# Fitting a helical minibinder to a greasy sheet with charged edges

The site on this PH domain-containing protein from Ascaridoidea poses a mixed chemical problem. Its strands display leucines, phenylalanines and a tryptophan, while charged side chains lie among them and in the adjoining loops. A binder has to cover the hydrocarbon without cutting polar groups off from water or a partner.

Target sequence: MCSRTKQLNVAKQRVVAMQSVVLKDCILIWVGDHRRVDSLGFAFASRSAILLDDAATMRATFPVDSITSTISKLFPQKQVFFSTDLSTEDNELWSDVVKGIAEDVASNKDFYGIAS

Starting binder, 69 residues with three helices: GDEDEELVAAIIRRFDYASRELIAFFAEMPDGDFSDEVFEEIARKIQPLLKDPKFRRRVYEQLLRKARR

Folding the sequences together gives this model.
């Protein structure tokens, strides 16, 4: 199986789901708590783009491509897709999300294809 | 510059390949728990966009602008 599911503890005593899929040339990570795809970002080689930005969701000042770019630093040789149904401008929440992803990668290097 | 445009063009080709890989994976994903609905939704939302010239131009422009910073 090339996917993982985990719960993340984030700011304000919140618990959200994290799901990741690792494929040959890319990785997809989704984080959320409502089983929706409200936004989707892409990043590779220090470049990023917004692929989906649900118009019904309040736009954050911290766009999903910026979050995806930060996550992509964990996977320098892979194309990274990041998706979420979280629509908050809360930087503390996003910092906790990125930290949770990094911790999952560090604890599961074989799954993510990271040499140790 | 021309070097940035070549880099972004290469990234776009990789993006096209990766997107198709994801869609194919999600179409054949075995039954699971919570994650199947989300992954199927991603495939359903992005698949029609991959052939849209306006979407592809929007992605290209974003990749190029970030390089200029």
């Amino acid at each position: 199986m090339c996917s993982r599911t985990k719960q993340l503890n984030v700011a304000k005593q919140r618990v959200v789901a994290m799901q990741s899929v690792v494929l040959k040339d890319c990785i997809l990570i989704w984080v959320g708590d409502h089983r929706r795809v409200d936004s989707l970002g892409f990043a590779f080689a220090s470049r990023s783009a917004i692929l989906l930005d649900d118009a019904a969701t309040m736009r954050a000042t911290f766009p999903v491509d910026s979050i995806t770019s930060t996550i992509s630093k964990l996977f320098p040789q892979k194309q990274v897709f990041f998706s979420t149904d979280l629509s908050t401008e809360d930087n503390e929440l996003w910092s906790d999300v990125v930290k949770g992803i990094a911790e999952d990668v560090a604890s599961n290097k074989d799954f993510y294809g990271i040499a140790s | 510059g021309d070097e940035d445009e070549e880099l972004v063009a290469a990234i776009i080709r990789r993006f096209d390949y990766a997107s198709r890989e994801l869609i194919a994976f999600f179409a054949e994903m075995p039954d699971g728990d919570f994650s199947d609905e989300v992954f199927e939704e991603i495939a359903r939302k992005i698949q029609p966009l991959l052939k849209d010239p306006k979407f592809r131009r929007r992605v290209y422009e974003q990749l190029l602008r970030k390089a200029r910073r």

All structures and binding outcomes here are computational estimates, and none has been measured. Each candidate is compared with the baseline, the best design up to that point. Replacements are always in the binder, and they come in pairs, which limits what can be assigned to either one.

## Leu64 to Asp and Lys66 to His

When Leu64 to Asp and Lys66 to His are introduced into the baseline, predicted binding is weakened. Leu64, in helix 3, only grazes target Arg47, and the aspartate finds no lasting partner despite the opposite charge. Loop position 66 trades a light touch on target Ser48 for one on Arg47. Such marginal contacts do not explain the loss.

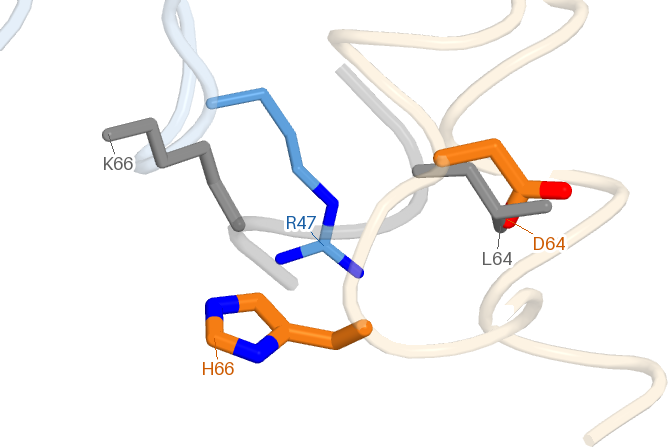
Leu64 to Asp and Lys66 to His near target Arg47, with the old binder laid onto the new pose, old side chains gray, new ones orange and target residues blue. Throughout, dashed lines are the polar contacts of just the one model drawn; the text counts only contacts that most of the models share.

## Leu7 to Ser and Gln62 to Phe

The form with Leu7 to Ser and Gln62 to Phe is predicted to grip less tightly. Position 7, in helix 1, brushes target Arg47 either way. Gln62, in helix 3, lies against target Ala49 and Ile50 and hydrogen-bonds to the Ile50 backbone. Phenylalanine keeps only the Ala49 contact, and the ring's inability to replace that bond is a plausible cause.

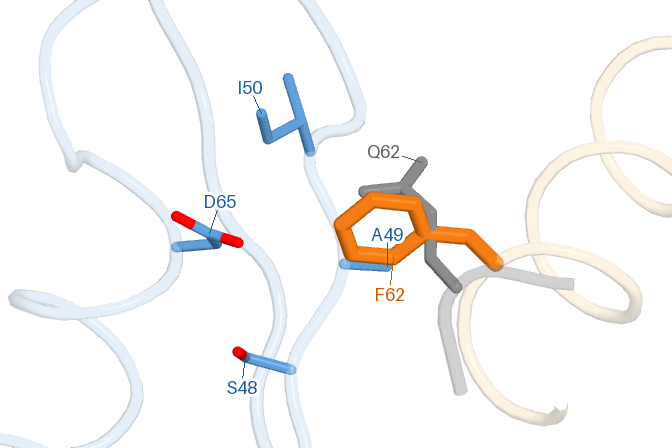
Gln62 to Phe beside target Ser48, Ala49, Ile50 and Asp65.

## Phe15 to Met and Phe55 to Leu

Where Phe15 to Met and Phe55 to Leu are made, computed affinity is essentially preserved, and the baseline stands. In helix 1, Phe15 meets target Phe42, Leu51 and Phe81 and makes a backbone hydrogen bond with Gln79; methionine retains only Phe42. In helix 3, Leu55 covers target Leu51 as the ring did. Other hydrophobic side chains apparently suffice at both positions.

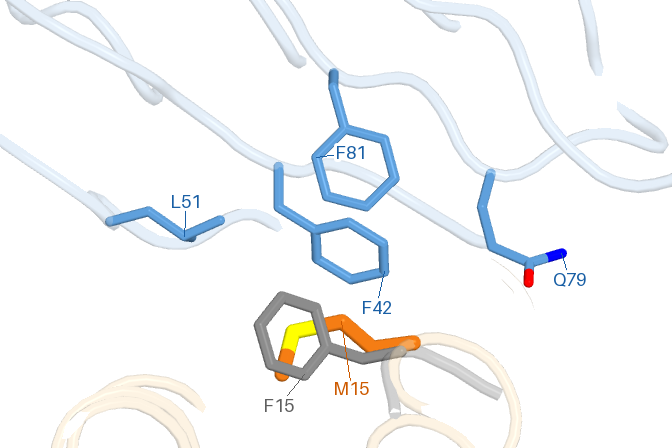
Phe15 to Met among target Phe42, Leu51, Gln79 and Phe81.

## Tyr17 to Met and Leu63 to Val

Our model suggests that Tyr17 to Met with Leu63 to Val hinders recognition. Methionine in helix 1 loosens the contact Tyr17 had with target Asp25. Leu63, in helix 3, spans target Phe42, Arg47, Ser48 and Ala49 and makes a backbone hydrogen bond with Arg47. Valine keeps only the Arg47 packing, so it may simply be too short.

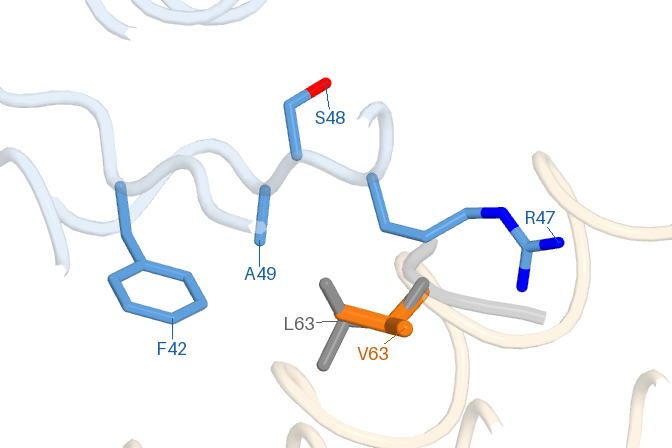
Leu63 to Val against target Phe42, Arg47, Ser48 and Ala49.

## Leu7 to Met and Lys66 to His

With Leu7 to Met and Lys66 to His introduced, predicted binding is essentially unchanged, and neither is kept. Met7 skims target Arg47 as leucine did, while His66 shifts from the lysine's touch on Ser48 toward Ser46 and Arg47. Since His66 is tolerated here, Asp64 becomes the likelier cause of the first candidate's loss.

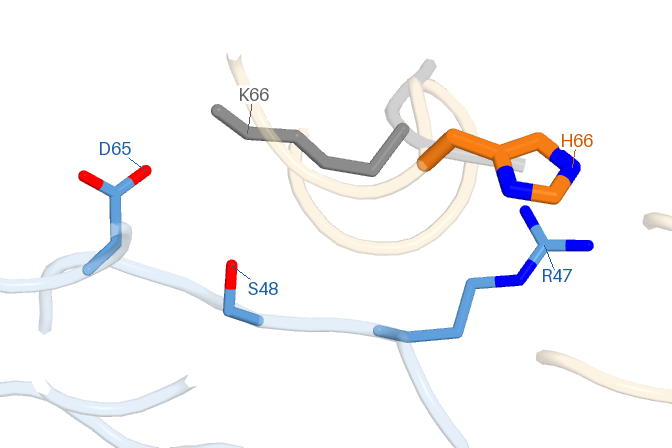
Lys66 to His near target Arg47, Ser48 and Asp65.

## Phe15 to His and Leu64 to Pro

The form carrying Phe15 to His and Leu64 to Pro is expected to grip far less tightly. His15 keeps target Phe42, Phe81 and the bond with Gln79 but loses Leu51, and it puts a polar ring in greasy surroundings. Pro64 still grazes target Arg47, yet proline lacks the amide hydrogen a helix needs, and neighboring Leu63 loses target Ala49. Either replacement could be responsible.

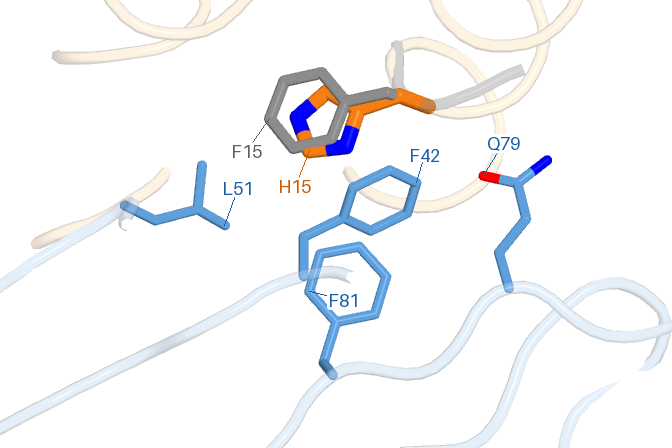
Phe15 to His among target Phe42, Leu51, Gln79 and Phe81.

## Glu21 to Leu and Val38 to Tyr

Where Glu21 to Leu and Val38 to Tyr are made, predicted affinity falls steeply. Glu21, in helix 1, hydrogen-bonds to the backbone of target Lys24 and Asp25. Leucine keeps its contact with Leu23 and removes the like charge near Asp25, but forfeits those bonds. In helix 2, Val38 rests on target Trp30 and Arg35; tyrosine adds Val37 and a hydrogen bond to Gln19. These additions evidently do not offset the lost bonds or possible crowding.

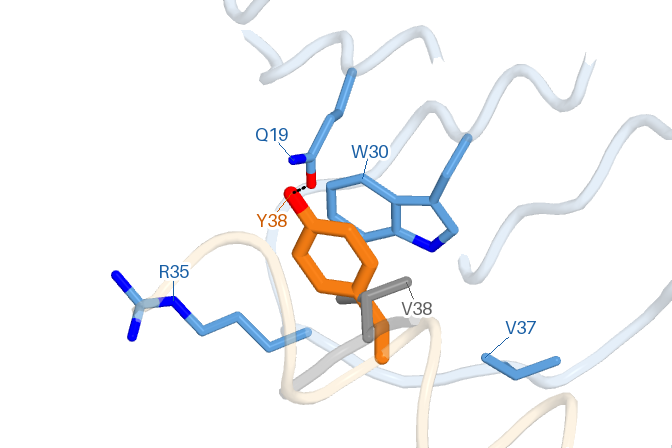
Val38 to Tyr beside target Gln19, Trp30, Arg35 and Val37.

## Leu22 to Val and Ile42 to Thr

Our model suggests that Leu22 to Val with Ile42 to Thr severely hinders recognition. Leu22, in helix 1, reaches target Leu23, Cys26, Leu28 and Phe81, whereas valine reaches only Phe81. Ile42, in helix 2, covers target Leu28 and Val37, and threonine holds neither. Both helices thus lose a hold on Leu28 and the binder shifts, suggesting that this hydrophobic patch anchors it.

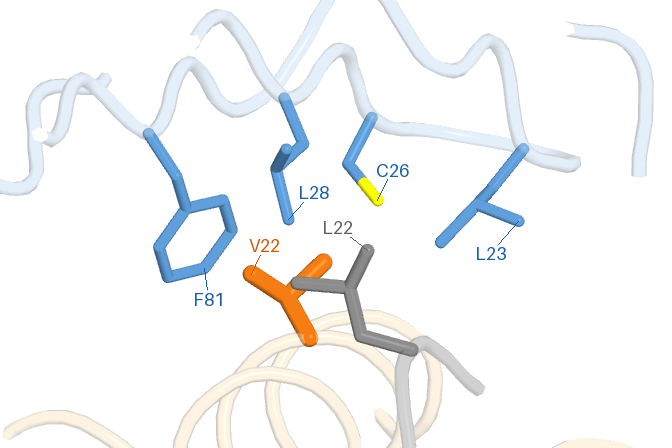
Leu22 to Val facing target Leu23, Cys26, Leu28 and Phe81.

## Ser35 to Phe and Glu41 to Lys

When Ser35 to Phe and Glu41 to Lys are introduced, predicted binding improves, and both enter the baseline. Loop residue Ser35 touched target Gln19, but phenylalanine has no stable contact. In helix 2, Glu41 lay against target Val37, while lysine hydrogen-bonds to the Arg35 backbone, as an amine readily can with a carbonyl. Binder Asp36 also gains a salt bridge with Arg35, and binder Ile46 settles onto target Leu40 and Leu51. The gain may come from this wider reseating.

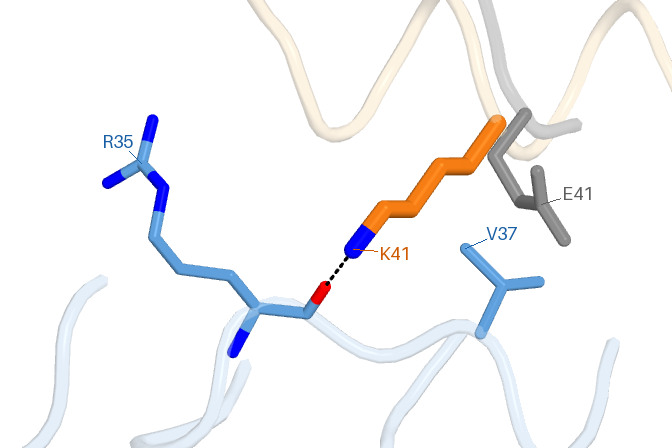
Glu41 to Lys beside target Arg35 and Val37.

## Tyr17 to Arg and Leu49 to Val

The form with Tyr17 to Arg and Leu49 to Val grips less tightly in the model, although Arg17 turns the tyrosine's packing on target Asp25 into a salt bridge. Leu49, in helix 2, brushes target Leu51 and Leu52, and valine only Leu51. Binder Asp36 loses its bridge to target Arg35, and Lys45 its bond to the target Val37 backbone, so the smaller residue may unsettle helix 2.

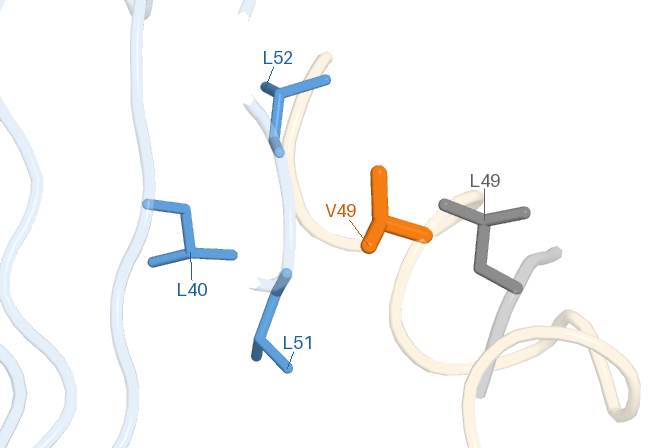
Leu49 to Val near target Leu40, Leu51 and Leu52.

## Lys41 to His and Ile46 to Ala

Where Lys41 to His and Ile46 to Ala are made, computed affinity drops sharply. Histidine loses the lysine's bond to the target Arg35 backbone and merely skirts that loop. Ile46 covers target Leu40, Leu51 and Leu52, while alanine hardly reaches Leu40. Helix 2 gives up both a polar tether and hydrophobic cover, and their costs cannot be separated.

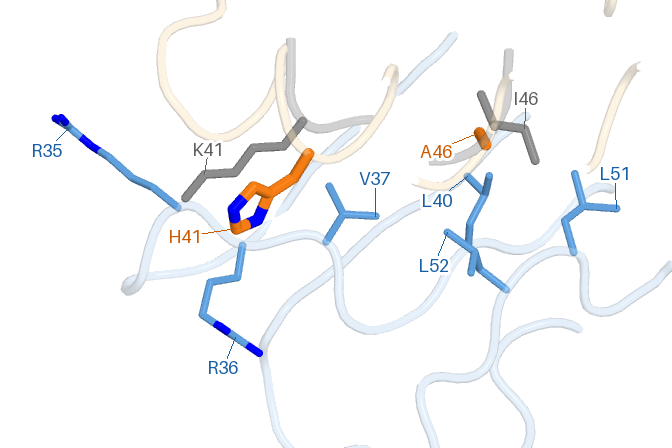
Lys41 to His and Ile46 to Ala with target Arg35, Arg36, Val37, Leu40, Leu51 and Leu52.

## Tyr17 to Arg and Ala67 to Val

Our model suggests that Tyr17 to Arg with Ala67 to Val enhances recognition, and both are carried forward. This time Arg17 only grazes target Asp25, where tyrosine packed. Val67, in the terminal loop, just reaches target Arg47, which alanine did not. Binder Asp36 loses its salt bridge and Ile46 its contact with target Leu51, so the contacts leave the gain unexplained. The result does cast suspicion on Val49 in the earlier Arg17 candidate.

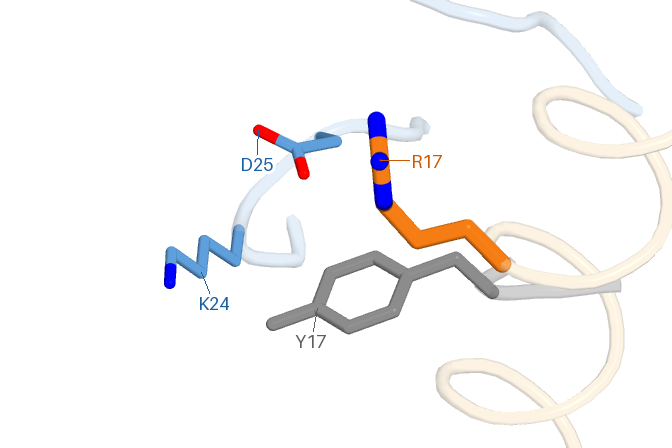
Tyr17 to Arg beside target Lys24 and Asp25.

## Arg14 to Tyr and Val59 to Tyr

When Arg14 to Tyr and Val59 to Tyr are introduced, predicted binding is greatly weakened. Tyr14, in helix 1, meets target Phe44 and Gln79 as arginine did. Val59, in helix 3, touches target Leu51, and tyrosine extends to Phe42 and Ala49. Meanwhile binder Ala18 loses Phe42, and Glu21 its bond to the target Cys26 backbone. The added bulk may displace helix 1.

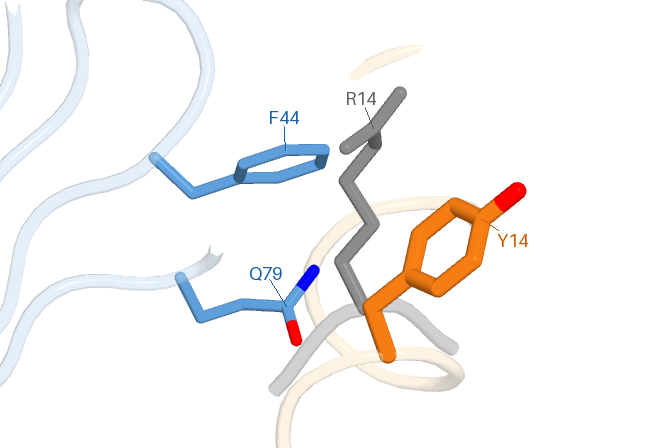
Arg14 to Tyr against target Phe44 and Gln79.

## Leu22 to Tyr and Phe25 to Gln

The form with Leu22 to Tyr and Phe25 to Gln is predicted to grip far less tightly. In the baseline, Leu22 sits on target Leu28 and Phe81, and Phe25, also in helix 1, covers target Met1, Val21 and Leu23. The candidate cannot be placed reliably, so its contacts are unknown. Polar groups on this greasy face, or the tyrosine's size, are reasonable suspects.

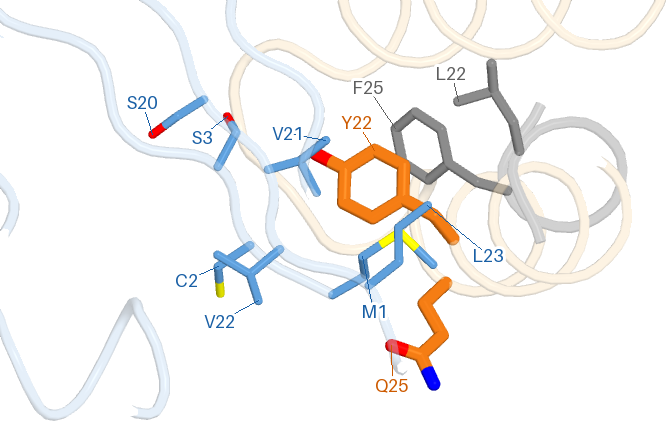
Leu22 to Tyr and Phe25 to Gln, laid onto the earlier design's pose, near target Met1, Cys2, Ser3, Ser20, Val21, Val22 and Leu23.

## Phe35 to His and Val38 to Ile

Where Phe35 to His and Val38 to Ile are made, predicted affinity slips. Neither ring at binder position 35 holds the target steadily, and Ile38 meets target Trp30 and Arg35 as valine did. Contacts along helix 1 are reshuffled, with both gains and losses, but nothing local accounts for the decline.

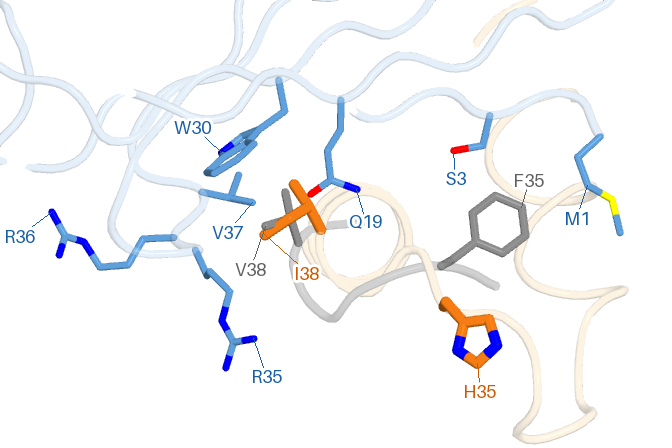
Phe35 to His and Val38 to Ile near target Met1, Ser3, Gln19, Trp30, Arg35, Arg36 and Val37.

## Leu22 to Phe and Val38 to Ser

Our model suggests that Leu22 to Phe with Val38 to Ser strongly hinders recognition. Phe22 retains target Leu28 and Phe81, though with a bulkier, flatter shape. Ser38 keeps target Trp30 but loses Arg35, and offers the indole little hydrocarbon. With smaller and larger residues at both positions appearing only in poorer candidates, a close steric fit seems likely.

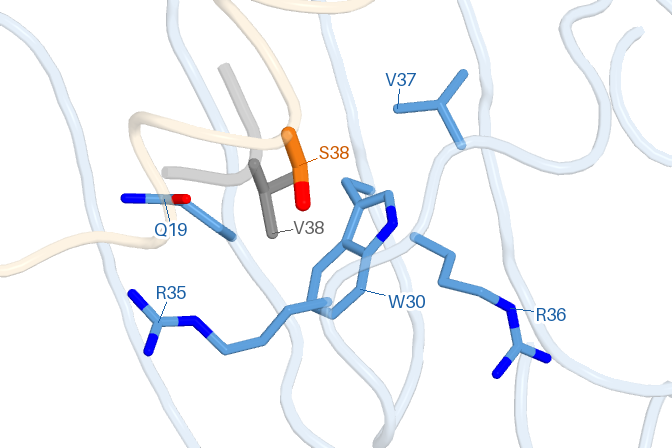
Val38 to Ser beside target Gln19, Trp30, Arg35, Arg36 and Val37.

## Phe26 to Met and Val59 to Glu

With Phe26 to Met and Val59 to Glu introduced, computed binding is much weaker. Phe26, in helix 1, touches target Leu28, and Val59 touches target Leu51; neither successor keeps a stable contact. Beyond the lost packing, a carboxylate would be costly to strip of water beside a leucine.

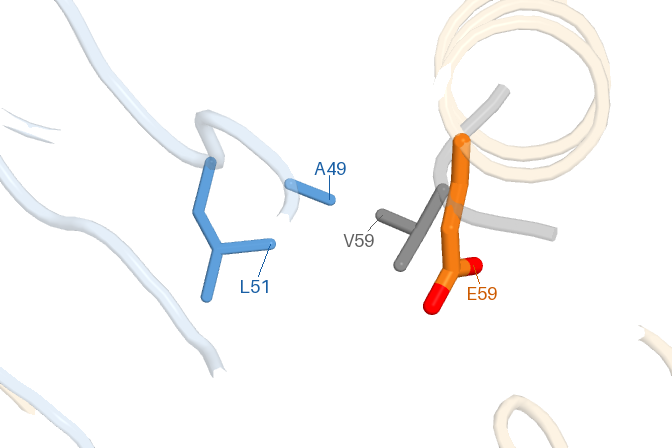
Val59 to Glu near target Ala49 and Leu51.

## Phe15 to Tyr and Glu21 to Asp

The form with Phe15 to Tyr and Glu21 to Asp is expected to grip about as tightly, leaving the baseline in place. Tyr15 keeps target Phe42 and releases Leu51. Glu21 now bonds to the backbone of target Lys24, Asp25 and Cys26, and the shorter aspartate keeps only the Asp25 bond. A partial hold on this loop may be enough, even beside a like charge.

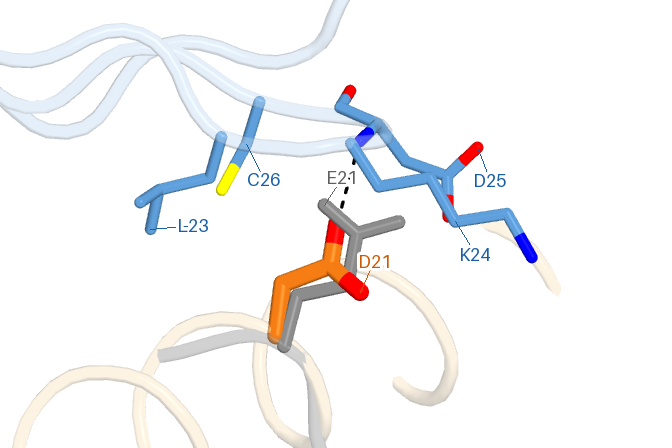
Glu21 to Asp beside target Leu23, Lys24, Asp25 and Cys26.

## Phe25 to Val and Lys45 to Phe

Where Phe25 to Val and Lys45 to Phe are made, modelled affinity declines. Val25 keeps target Met1 and Leu23 but no longer reaches Val21. In helix 2, Phe45 lies on target Val37 and Leu52 as lysine did, yet loses the hydrogen bond to the Val37 backbone. Binder Glu37 also loses its salt bridge with target Arg35. Shorter reach and lost polar contacts could both contribute.

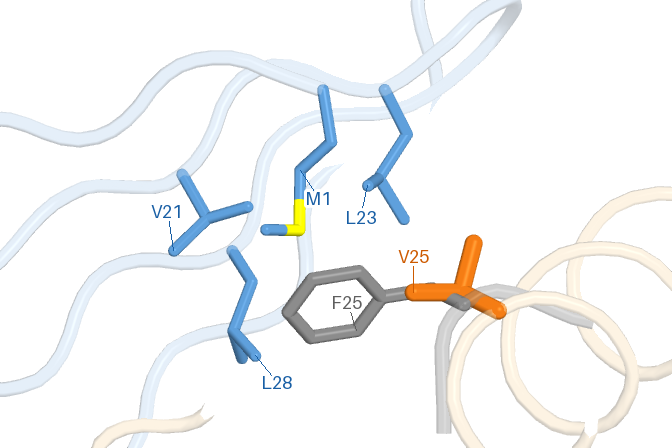
Phe25 to Val facing target Met1, Val21, Leu23 and Leu28.

## The resulting design

The best design carries Tyr17 to Arg, Ser35 to Phe, Glu41 to Lys and Ala67 to Val. It is predicted to bind far better than the start, with a confidently modelled interface.

Final binder: GDEDEELVAAIIRRFDRASRELIAFFAEMPDGDFFDEVFEKIARKIQPLLKDPKFRRRVYEQLLRKVRR

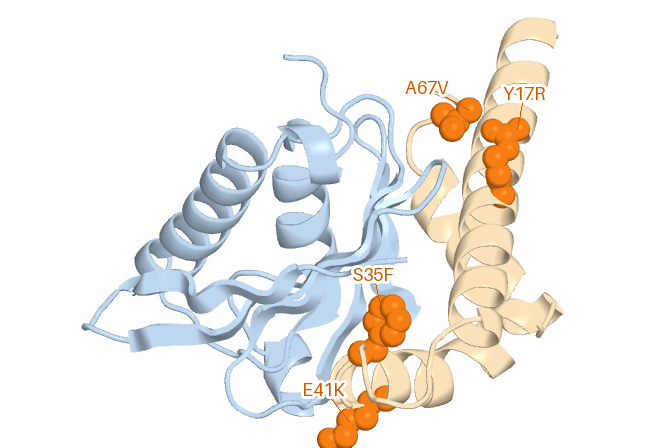
The whole final complex, with the target pale blue, the binder pale orange and side chains that differ from the start as orange spheres.

## What this target wants from a binder

The predictions favor hydrophobic side chains of matched size across the sheet, although paired replacements make each assignment an inference. Binder Leu22, Phe26, Phe39 and Ile42 gather around target Leu28, while Phe25 covers Val21 and Leu23. Binder Val38 suits target Trp30, Ile46 covers Leu40 and Leu52, Val59 meets Leu51, and Leu63 has the reach for Phe42 and Ala49. There is more latitude at binder position 15, which accepts methionine or tyrosine, and at 55, which accepts leucine.

Around this core, the predictions favor polar side chains that bond to the target's backbone: an acid at binder position 21 for the Asp25 loop, lysines at 41 and 45 for Arg35 and Val37, and glutamine at 62 for Ile50. Arg17, Phe35 and Val67 belong to the favored design without a clear role in its contacts.

The predictions argue against shrinking the core side chains or making them polar, forcing large rings into binder positions 22, 38 or 59, putting proline in helix 3, and trading backbone hydrogen bonds for hydrocarbon. An added salt bridge or a broader contact does not by itself signal better predicted binding.